Target: Large polyvalent protein associated domain-containing protein from Bacillota, possibly a single domain of it.

Target sequence: MLKMLIRMDEKKITEEKTYKLESVYRTLDNLFAKYGLVRMEDASGARVYRDSGNENDFAYFGIITNGLKRQTWFMDNALEWVFYESDDFLDDPNDFDEEDFLKHYREKMAMRA

Starting antibody Fv, with heavy (H:) and light (L:) chains each numbered sequentially: VH: EVQLQESGPSLVKPSQTLSLTCSVTGDSKDALFQSWIRKFPGNKLEYMGYISYDGEASYHPSLKSRISITRDTSKNQYYLQLNSVTTEDTATYYCARGMKKYWGQGTSVTVSS VL: DIVLTQSPATLSVTPGDSVSLSCRASQSIRSVVHWYQQKSHESPRLLIKYTDYDLSGIPSRFSGSGSGTDFTLSINSVETEDFGMYFCQQSYNGPRTFGGGTKLEIK

Co-folded model of the target and the binder:
Amino acid sequence: MLKMLIRMDEKKITEEKTYKLESVYRTLDNLFAKYGLVRMEDASGARVYRDSGNENDFAYFGIITNGLKRQTWFMDNALEWVFYESDDFLDDPNDFDEEDFLKHYREKMAMRA
Amino acid sequence: EVQLQESGPSLVKPSQTLSLTCSVTGDSKDALFQSWIRKFPGNKLEYMGYISYDGEASYHPSLKSRISITRDTSKNQYYLQLNSVTTEDTATYYCARGMKKYWGQGTSVTVSS
Amino acid sequence: DIVLTQSPATLSVTPGDSVSLSCRASQSIRSVVHWYQQKSHESPRLLIKYTDYDLSGIPSRFSGSGSGTDFTLSINSVETEDFGMYFCQQSYNGPRTFGGGTKLEIK
């Protein structure tokens, strides 16, 4: 199973007023929905998007990742961006490889500066 | 930890069927996707196909007429059949899972009279 | 099928050299390119996914870049354990395909 977790800095967005918080999350929801990736409810209130069991879903997460890492509205205002990878169909929290995409791509941006 | 091991004949005569087994240990859960890949003399890799969690297989178009990928979930085993082999099917055969993160050691197959 | 053309076919270097391996796609693959290393008598090992996401446990001297149709694997200061075959692979569209490989060997 593949899952992508995103949490925006809701306080920062709301206080700075550069973007509407509802529009930020609607943009994310629409982006994942375009590729048939399913939004899940998460107990922490984060946005979680899962694969639909399609062989192309790994590619779709890759396309989304390469798009989001270039967006200042996302990269400046995200608190968490984590990719979870499991080799099986079941949602077992002990079976996921956990990848911190936010840390990775922020570090790559710093190295280019 | 997941471990994959290929087994089967190392020598097959032309026109025969090549049959290989991938045995998976260290994880009893069914893979979302389980794949077969082969490496030809000269180091060219070919993605042959996969079987998904629901038992549906998908094949490279060039092999579609003579390949079969199946599984036995009770044994945690995955099978490759390649019909009507020729000397051009001489290769090292690998099974893989987890977006090709986990690979077996490979089994060398020679097709020769 | 999407064809991946890797160049050079062979790259002879001295340990400590820095190198770049090229992978060119026959059409845009939207950065869905992965890089594998295969040493003699070993299984392929995934180094980088999605063009530039370095996997955990991969030495920091490996990095990926590119977009559109042109992709690069870079190795800063090659070590003796790095010699072997390097393959790019696309999983964007159609049957998944590999490049022809680049052999990294000691000069």
């Amino acid at each position: 199973m593949l899952k992508m977790l995103i949490r925006m800095d809701e306080k920062k967005i709301t206080e700075e007023k550069t973007y509407k918080l509802e529009s930020v999350y609607r943009t994310l929801d629409n982006l994942f929905a375009k590729y048939g990736l399913v939004r899940m409810e998460d107990a922490s209130g984060a946005r979680v998007y899962r694969d639909s069991g399609n062989e192309n879903d790994f590619a779709y997460f890759g396309i989304i990742t390469n798009g989001l890492k270039r967006q200042t509205w996302f990269m400046d205002n995200a608190l968490e961006w984590v990719f979870y990878e499991s080799d099986d169909f079941l949602d077992d929290p002990n079976d996921f490889d956990e990848e911190d995409f936010l840390k990775h791509y922020r570090e790559k941006m710093a190295m280019r500066a | 930890e997941v471990q994959l091991q290929e087994s089967g004949p190392s020598l097959v005569k032309p026109s025969q069927t090549l049959s290989l087994t991938c045995s998976v240990t260290g994880d009893s859960k069914d893979a979302l996707f389980q794949s077969w890949i082969r490496k030809f003399p000269g180091n060219k890799l070919e993605y042959m196909g996969y079987i998904s969690y629901d038992g549906e297989a998908s094949y490279h178009p060039s092999l579609k007429s003579r390949i079969s990928i199946t599984r036995d979930t009770s044994k945690n085993q995955y099978y490759l059949q390649l019909n009507s082999v020729t000397t051009e099917d001489t290769a090292t055969y690998y099974c893989a899972r987890g977006m090709k993160k986990y690979w077996g050691q490979g089994t060398s197959v020679t097709v020769s009279s | 099928d999407i064809v991946l053309t890797q160049s050079p076919a062979t790259l002879s270097v001295t340990p400590g050299d820095s190198v770049s391996l090229s992978c060119r796609a026959s059409q845009s693959i939207r950065s869905v390119v992965h890089w594998y290393q295969q040493k003699s008598h070993e299984s392929p090992r995934l180094l980088i996914k999605y063009t530039d996401y370095d996997l955990s446990g991969i030495p920091s001297r490996f990095s990926g870049s590119g977009s559109g149709t042109d992709f690069t694997l870079s190795i800063n200061s090659v070590e003796t354990e790095d010699f072997g075959m390097y393959f790019c692979q696309q999983s964007y569209n159609g049957p998944r395909t590999f490049g022809g490989g680049t052999k990294l060997e000691i000069k």

All structures and effects described here come from computational prediction, not measurement, and real binding may differ.

## Mutant 1: H:G98R

H:G98R replaces a CDR-H3 glycine that only grazes target Asp87. The mutant is predicted to boost binding and becomes the incumbent. The arginine lightly brushes target Leu2, Ser86 and Asp87. Elsewhere, L:Arg30 and L:Ser31 gain backbone hydrogen bonds to target Asn66, while H:Tyr50 loses its hydrogen bond to target Glu55. A positive charge may suit this acidic surface, although the arginine forms no salt bridge.

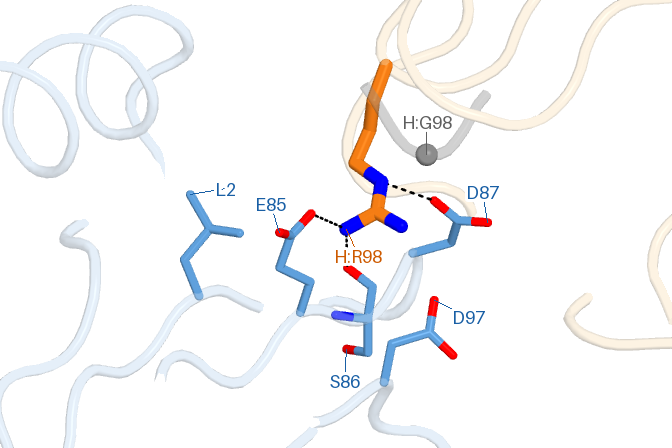
H:G98R near target Leu2, Glu85, Ser86, Asp87 and Asp97, with the old side chain gray, the new one orange and target residues blue. Dashes in these pictures mark polar contacts in a single prediction; the text follows the consensus of the predictions, so the two can differ.

## Mutant 2: H:K101A

In the incumbent, H:Lys101 of CDR-H3 forms a salt bridge with target Asp97, and H:K101A trims it to a methyl group. The result is far inferior by the score, so the lysine stays. Alanine makes no stable contact, and the two backbone hydrogen bonds to target Asn66 also disappear. Losing the charge pair probably weakens this arrangement of the interface.

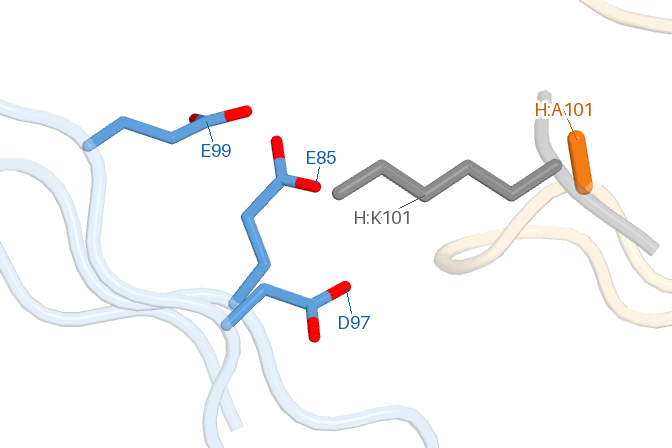
H:K101A beside target Glu85, Asp97 and Glu99.

## Mutant 3: H:R98N

H:R98N puts a shorter, neutral residue in place of the arginine that skims target Leu2, Ser86 and Asp87. This is predicted to diminish binding sharply, and arginine is retained. Asparagine still brushes target Ser86 and Asp87, but L:Arg96 trades its salt bridge with target Glu55 for a backbone hydrogen bond. Since arginine outperforms both glycine and asparagine, its charge or reach probably matters.

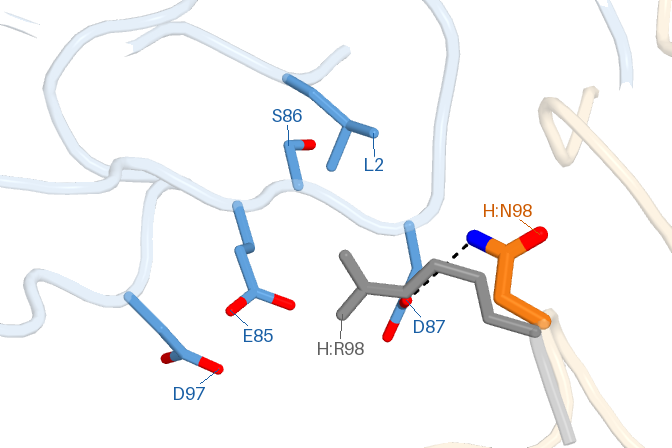
H:R98N with target Leu2, Glu85, Ser86, Asp87 and Asp97.

## Mutant 4: L:Y53V

L:Y53V alters a CDR-L2 tyrosine whose ring rests against target Glu99, Phe101, His104 and Tyr105. By the score, the mutant is greatly inferior to the incumbent and is dropped. No reliable binding pose emerges, so its contacts are unknown. A short, branched valine probably cannot cover this largely aromatic patch.

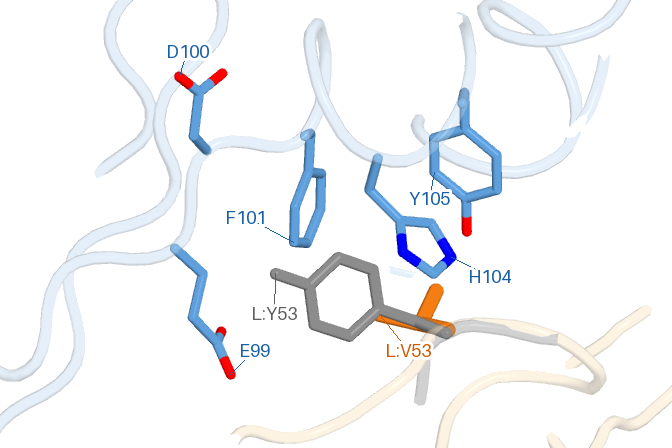
L:Y53V, overlaid on the incumbent's pose, with target Glu99, Asp100, Phe101, His104 and Tyr105.

## Mutant 5: L:Y50H

L:Tyr50, also in CDR-L2, hydrogen-bonds to the backbone of target Phe58 and lies against Phe58, Phe61, Gly62 and Phe101. L:Y50H is predicted to diminish binding severely, leaving the incumbent unchanged. The mutant cannot be placed on the target with confidence. The smaller, more polar histidine likely fills this hydrophobic site poorly and falls short of the backbone that tyrosine reaches.

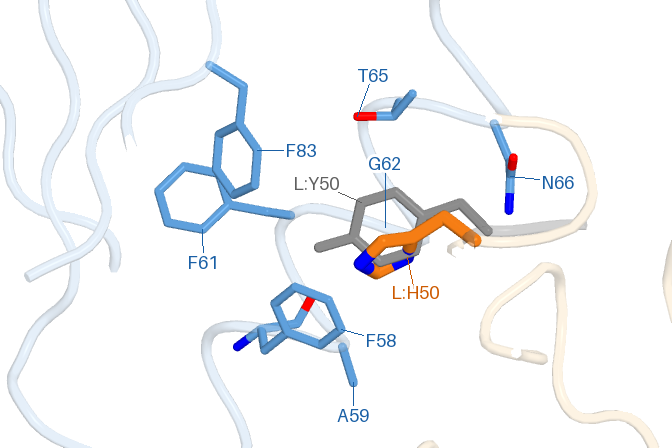
L:Y50H, superimposed on the incumbent's pose, with target Phe58, Ala59, Phe61, Gly62, Thr65, Asn66 and Phe83.

## Mutant 6: L:D52Y

L:D52Y replaces a CDR-L2 aspartate that forms a salt bridge with target Lys69, a backbone hydrogen bond with His104 and a hydrogen bond with Tyr105, while touching Lys108. The mutant is far inferior by the score and is discarded. Its binding pose is uncertain. A bulky, neutral ring would forfeit the charge pair and probably crowd this basic corner of the target.

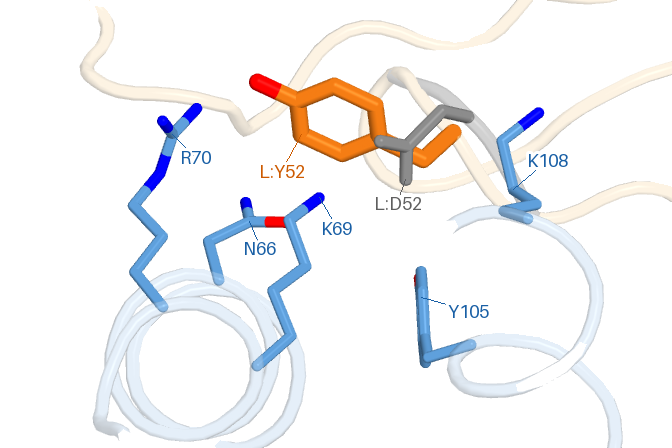
L:D52Y, laid onto the incumbent's pose, among target Asn66, Lys69, Arg70, Tyr105 and Lys108.

## Mutant 7: H:M99H

H:M99H changes a CDR-H3 methionine that has no consistent target contact in the incumbent. The replacement is predicted to boost binding, and the new incumbent carries H:G98R + H:M99H. Histidine settles against target Leu2. H:Leu32 gains contact with target Asp88 and L:Asp52 packs against target Tyr105, while the backbone hydrogen bonds to target Asn66 are lost. The gain may reflect a broader resettling of the interface as much as the ring's own contact.

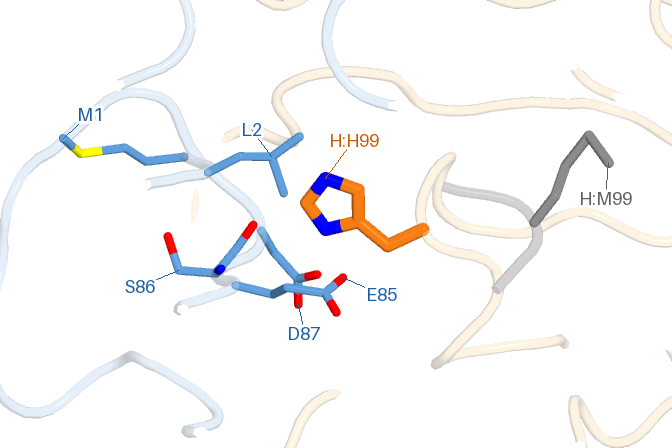
H:M99H, with the previous binder laid onto the new pose, near target Met1, Leu2, Glu85, Ser86 and Asp87.

## Mutant 8: H:R97Y

H:Arg97 of CDR-H3 lies against target Asp87, and H:R97Y exchanges it for an aromatic residue. The mutant is inferior by the score and is not kept. Tyrosine finds no lasting partner, and new contacts elsewhere, such as H:Arg98 with target Glu85, do not compensate. A flexible, positive side chain probably suits the neighboring aspartate better, even without a salt bridge.

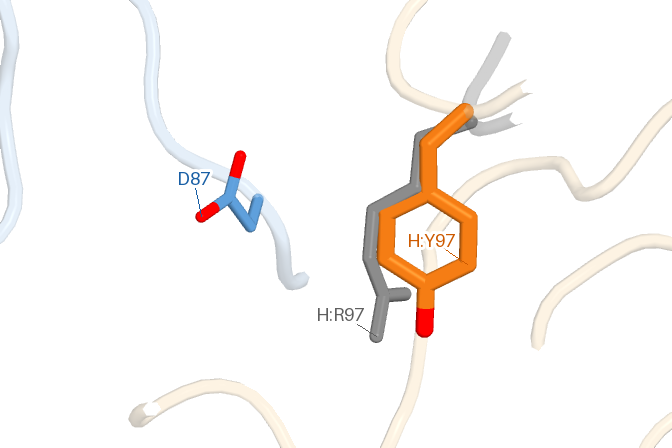
H:R97Y next to target Asp87.

## Mutant 9: L:S91Y

L:S91Y enlarges a CDR-L3 serine that sits at the fringe of target Phe58 and Ala59. It is predicted to diminish binding, so the incumbent stands. Yet the tyrosine hydrogen-bonds to target Glu55 and presses against both Glu55 and Phe58. These added contacts do not explain the decline; one possibility is that the ring is too bulky for its surroundings.

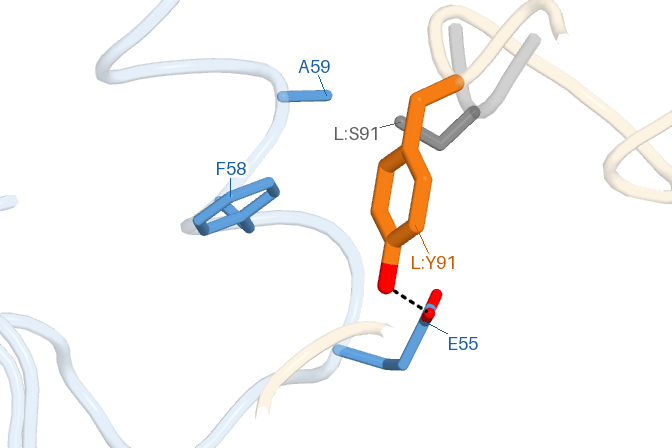
L:S91Y with target Glu55, Phe58 and Ala59.

## Mutant 10: L:R30D

L:R30D reverses the charge of a CDR-L1 arginine that leans on target Ile63. Superior by the score, this mutant becomes the incumbent, now H:G98R + H:M99H + L:R30D. Aspartate keeps the Ile63 contact and adds a hydrogen bond to target Asn66. That bond is a plausible source of the gain, since a carboxylate readily accepts a hydrogen bond from an asparagine amide.

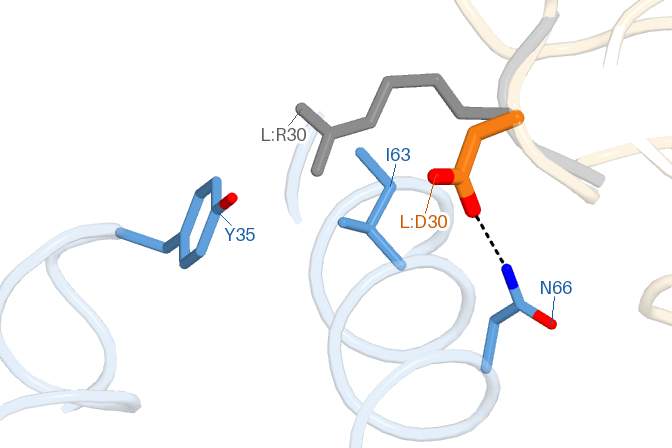
L:R30D beside target Tyr35, Ile63 and Asn66.

## Mutant 11: H:K101A

H:K101A is now made in the current incumbent, where H:Lys101 has no persistent target contact. Predicted binding is essentially unchanged, and the replacement is not adopted. Alanine likewise touches nothing steadily, and a backbone hydrogen bond with target Asp87 shifts from H:Leu32 to H:Phe33. The contrast with mutant 2 suggests that this lysine matters only while it pairs with target Asp97, which the neighboring H:Lys100 does in this incumbent.

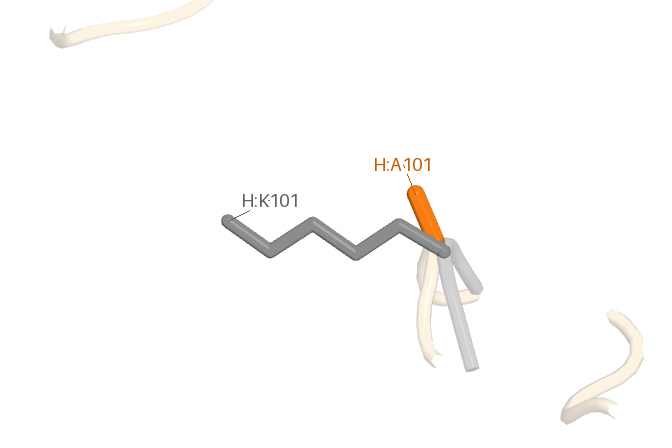
H:K101A, with no target residue close enough to draw.

## Mutant 12: H:S58R

H:S58R replaces a CDR-H2 serine that does not engage the target. The mutant is comparable by the score, and serine remains. Arginine makes no stable contact either, although H:Tyr50 picks up a hydrogen bond to target Glu55. Extra positive charge apparently offers little this far from the target.

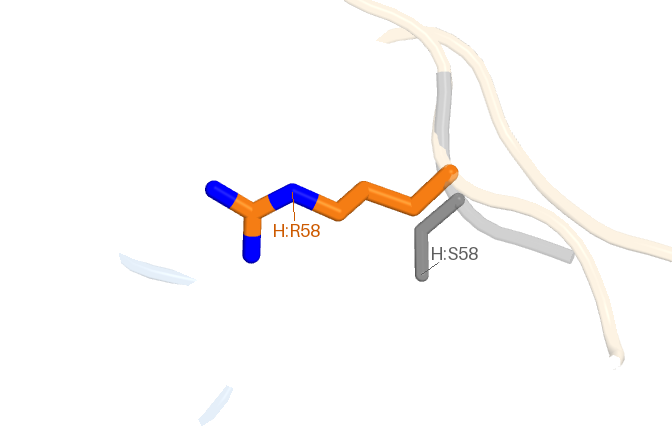
H:S58R, with no target residue near enough to show.

## Mutant 13: L:L55M

L:Leu55 of CDR-L2 makes only glancing contact with target Glu99. L:L55M leaves predicted binding about level and is not carried forward. Methionine grazes the same residue, while L:Asp54 gains a salt bridge with target Lys108 to no evident benefit. This peripheral position seems to accept either hydrophobic side chain.

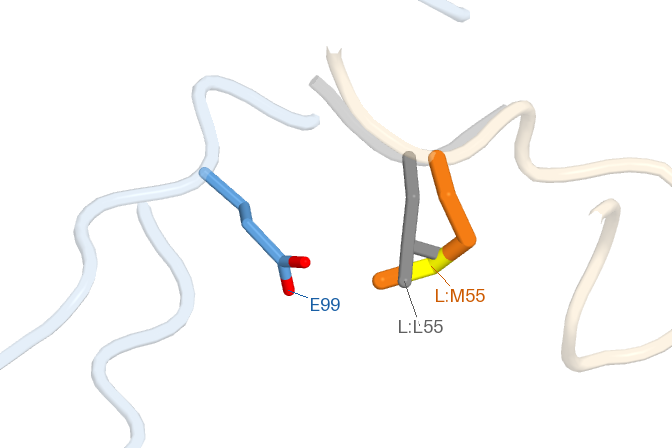
L:L55M near target Glu99.

## Mutant 14: L:G94H

L:G94H adds a side chain to a CDR-L3 glycine with no regular target contact. By the score, the mutant is on a par with the incumbent, which is retained. Histidine forms a hydrogen bond to target Asn56. Such a bond at the rim may do little more than replace bonds to water.

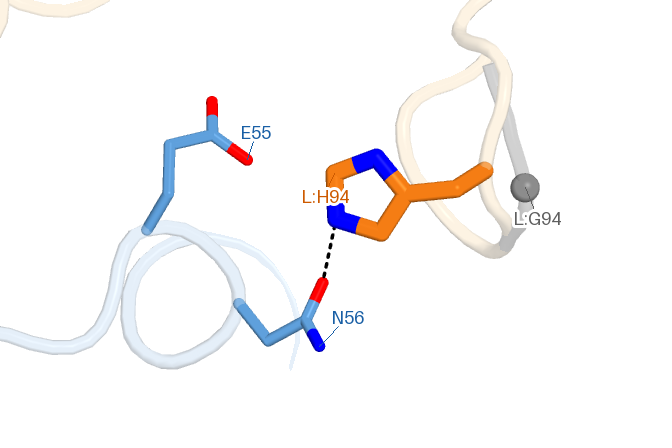
L:G94H with target Glu55 and Asn56.

## Mutant 15: L:S91G

L:S91G removes the serine side chain that lightly touches target Phe58 and Ala59. No appreciable change in binding is predicted, so serine is kept. Glycine retains only a faint contact with target Ala59. Together with the tyrosine mutant, this suggests that small size matters more here than the hydroxyl group.

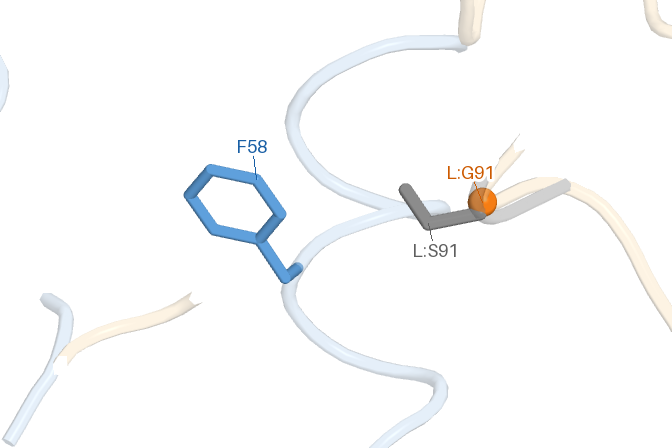
L:S91G beside target Phe58.

## Mutant 16: L:D52R

L:D52R reverses the charge of the aspartate that pairs with target Lys69, hydrogen-bonds with His104 and Tyr105, and rests against Tyr105 and Lys108. The replacement is predicted to diminish binding drastically and is rejected. No trustworthy pose is obtained. Arginine would probably be repelled by the target lysines and, like tyrosine, is larger than aspartate and lacks its negative charge.

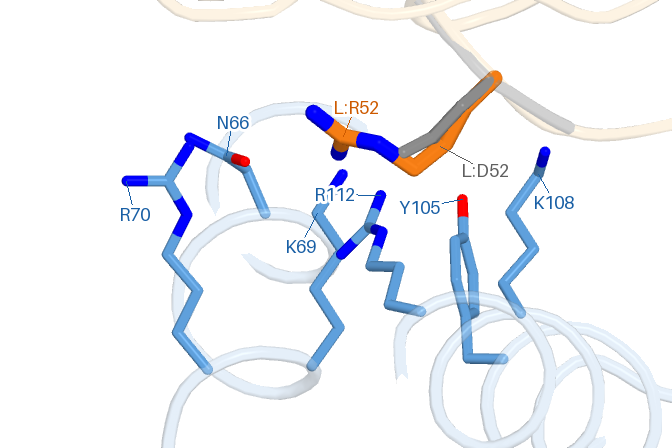
L:D52R, overlaid on the incumbent's pose, among target Asn66, Lys69, Arg70, Tyr105, Lys108 and Arg112.

## Final design and target preferences

The best design is mutant 10, H:G98R + H:M99H + L:R30D. It is far superior to the starting antibody by the score, and its interface is modelled with confidence.

Final sequence: VH: EVQLQESGPSLVKPSQTLSLTCSVTGDSKDALFQSWIRKFPGNKLEYMGYISYDGEASYHPSLKSRISITRDTSKNQYYLQLNSVTTEDTATYYCARRHKKYWGQGTSVTVSS VL: DIVLTQSPATLSVTPGDSVSLSCRASQSIDSVVHWYQQKSHESPRLLIKYTDYDLSGIPSRFSGSGSGTDFTLSINSVETEDFGMYFCQQSYNGPRTFGGGTKLEIK

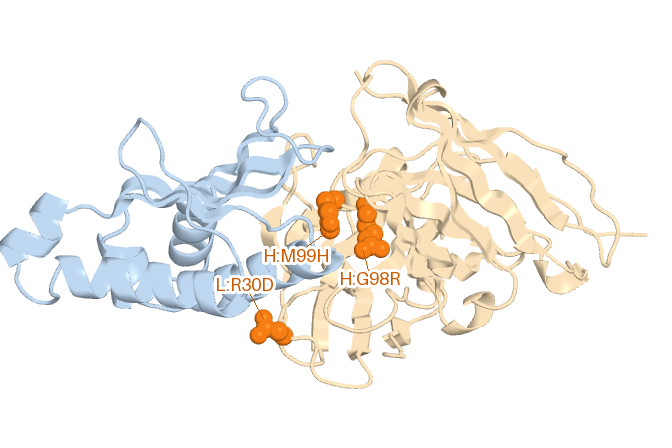
The whole final complex, with the target pale blue, the binder pale orange and side chains that differ from the start as orange spheres.

The predictions favor keeping three CDR-L2 residues. L:Tyr50 and L:Tyr53 supply large aromatic rings to the patch formed by target Phe58, Phe61, Phe101, His104 and Tyr105, and L:Asp52 supplies a short, acidic partner for target Lys69. Nearby, aspartate is preferred to arginine at L:30, where it bonds to target Asn66.

Toward the target's acidic surface, the predictions favor basic residues. In the final model, H:Arg97 lies on target Asp87, H:Arg98 pairs with target Glu55, and a CDR-H3 lysine, H:Lys100, pairs with target Asp97. Histidine is preferred to methionine at H:99, and in this model it rests on target Phe58. Further salt bridges, not tested by replacement, link H:Lys29 to target Asp88, Asp92 and Asp95, L:Lys49 to target Glu85 and Glu99, and L:Arg96 to target Glu55.

The predictions argue against shrinking either CDR-L2 tyrosine, placing bulk or positive charge at L:52, putting a large ring at L:91, or neutralizing H:Arg97, H:Arg98 or the lysine facing target Asp97. The replacements tried at the peripheral positions H:58, L:55 and L:94 offer little, even when they add a polar contact.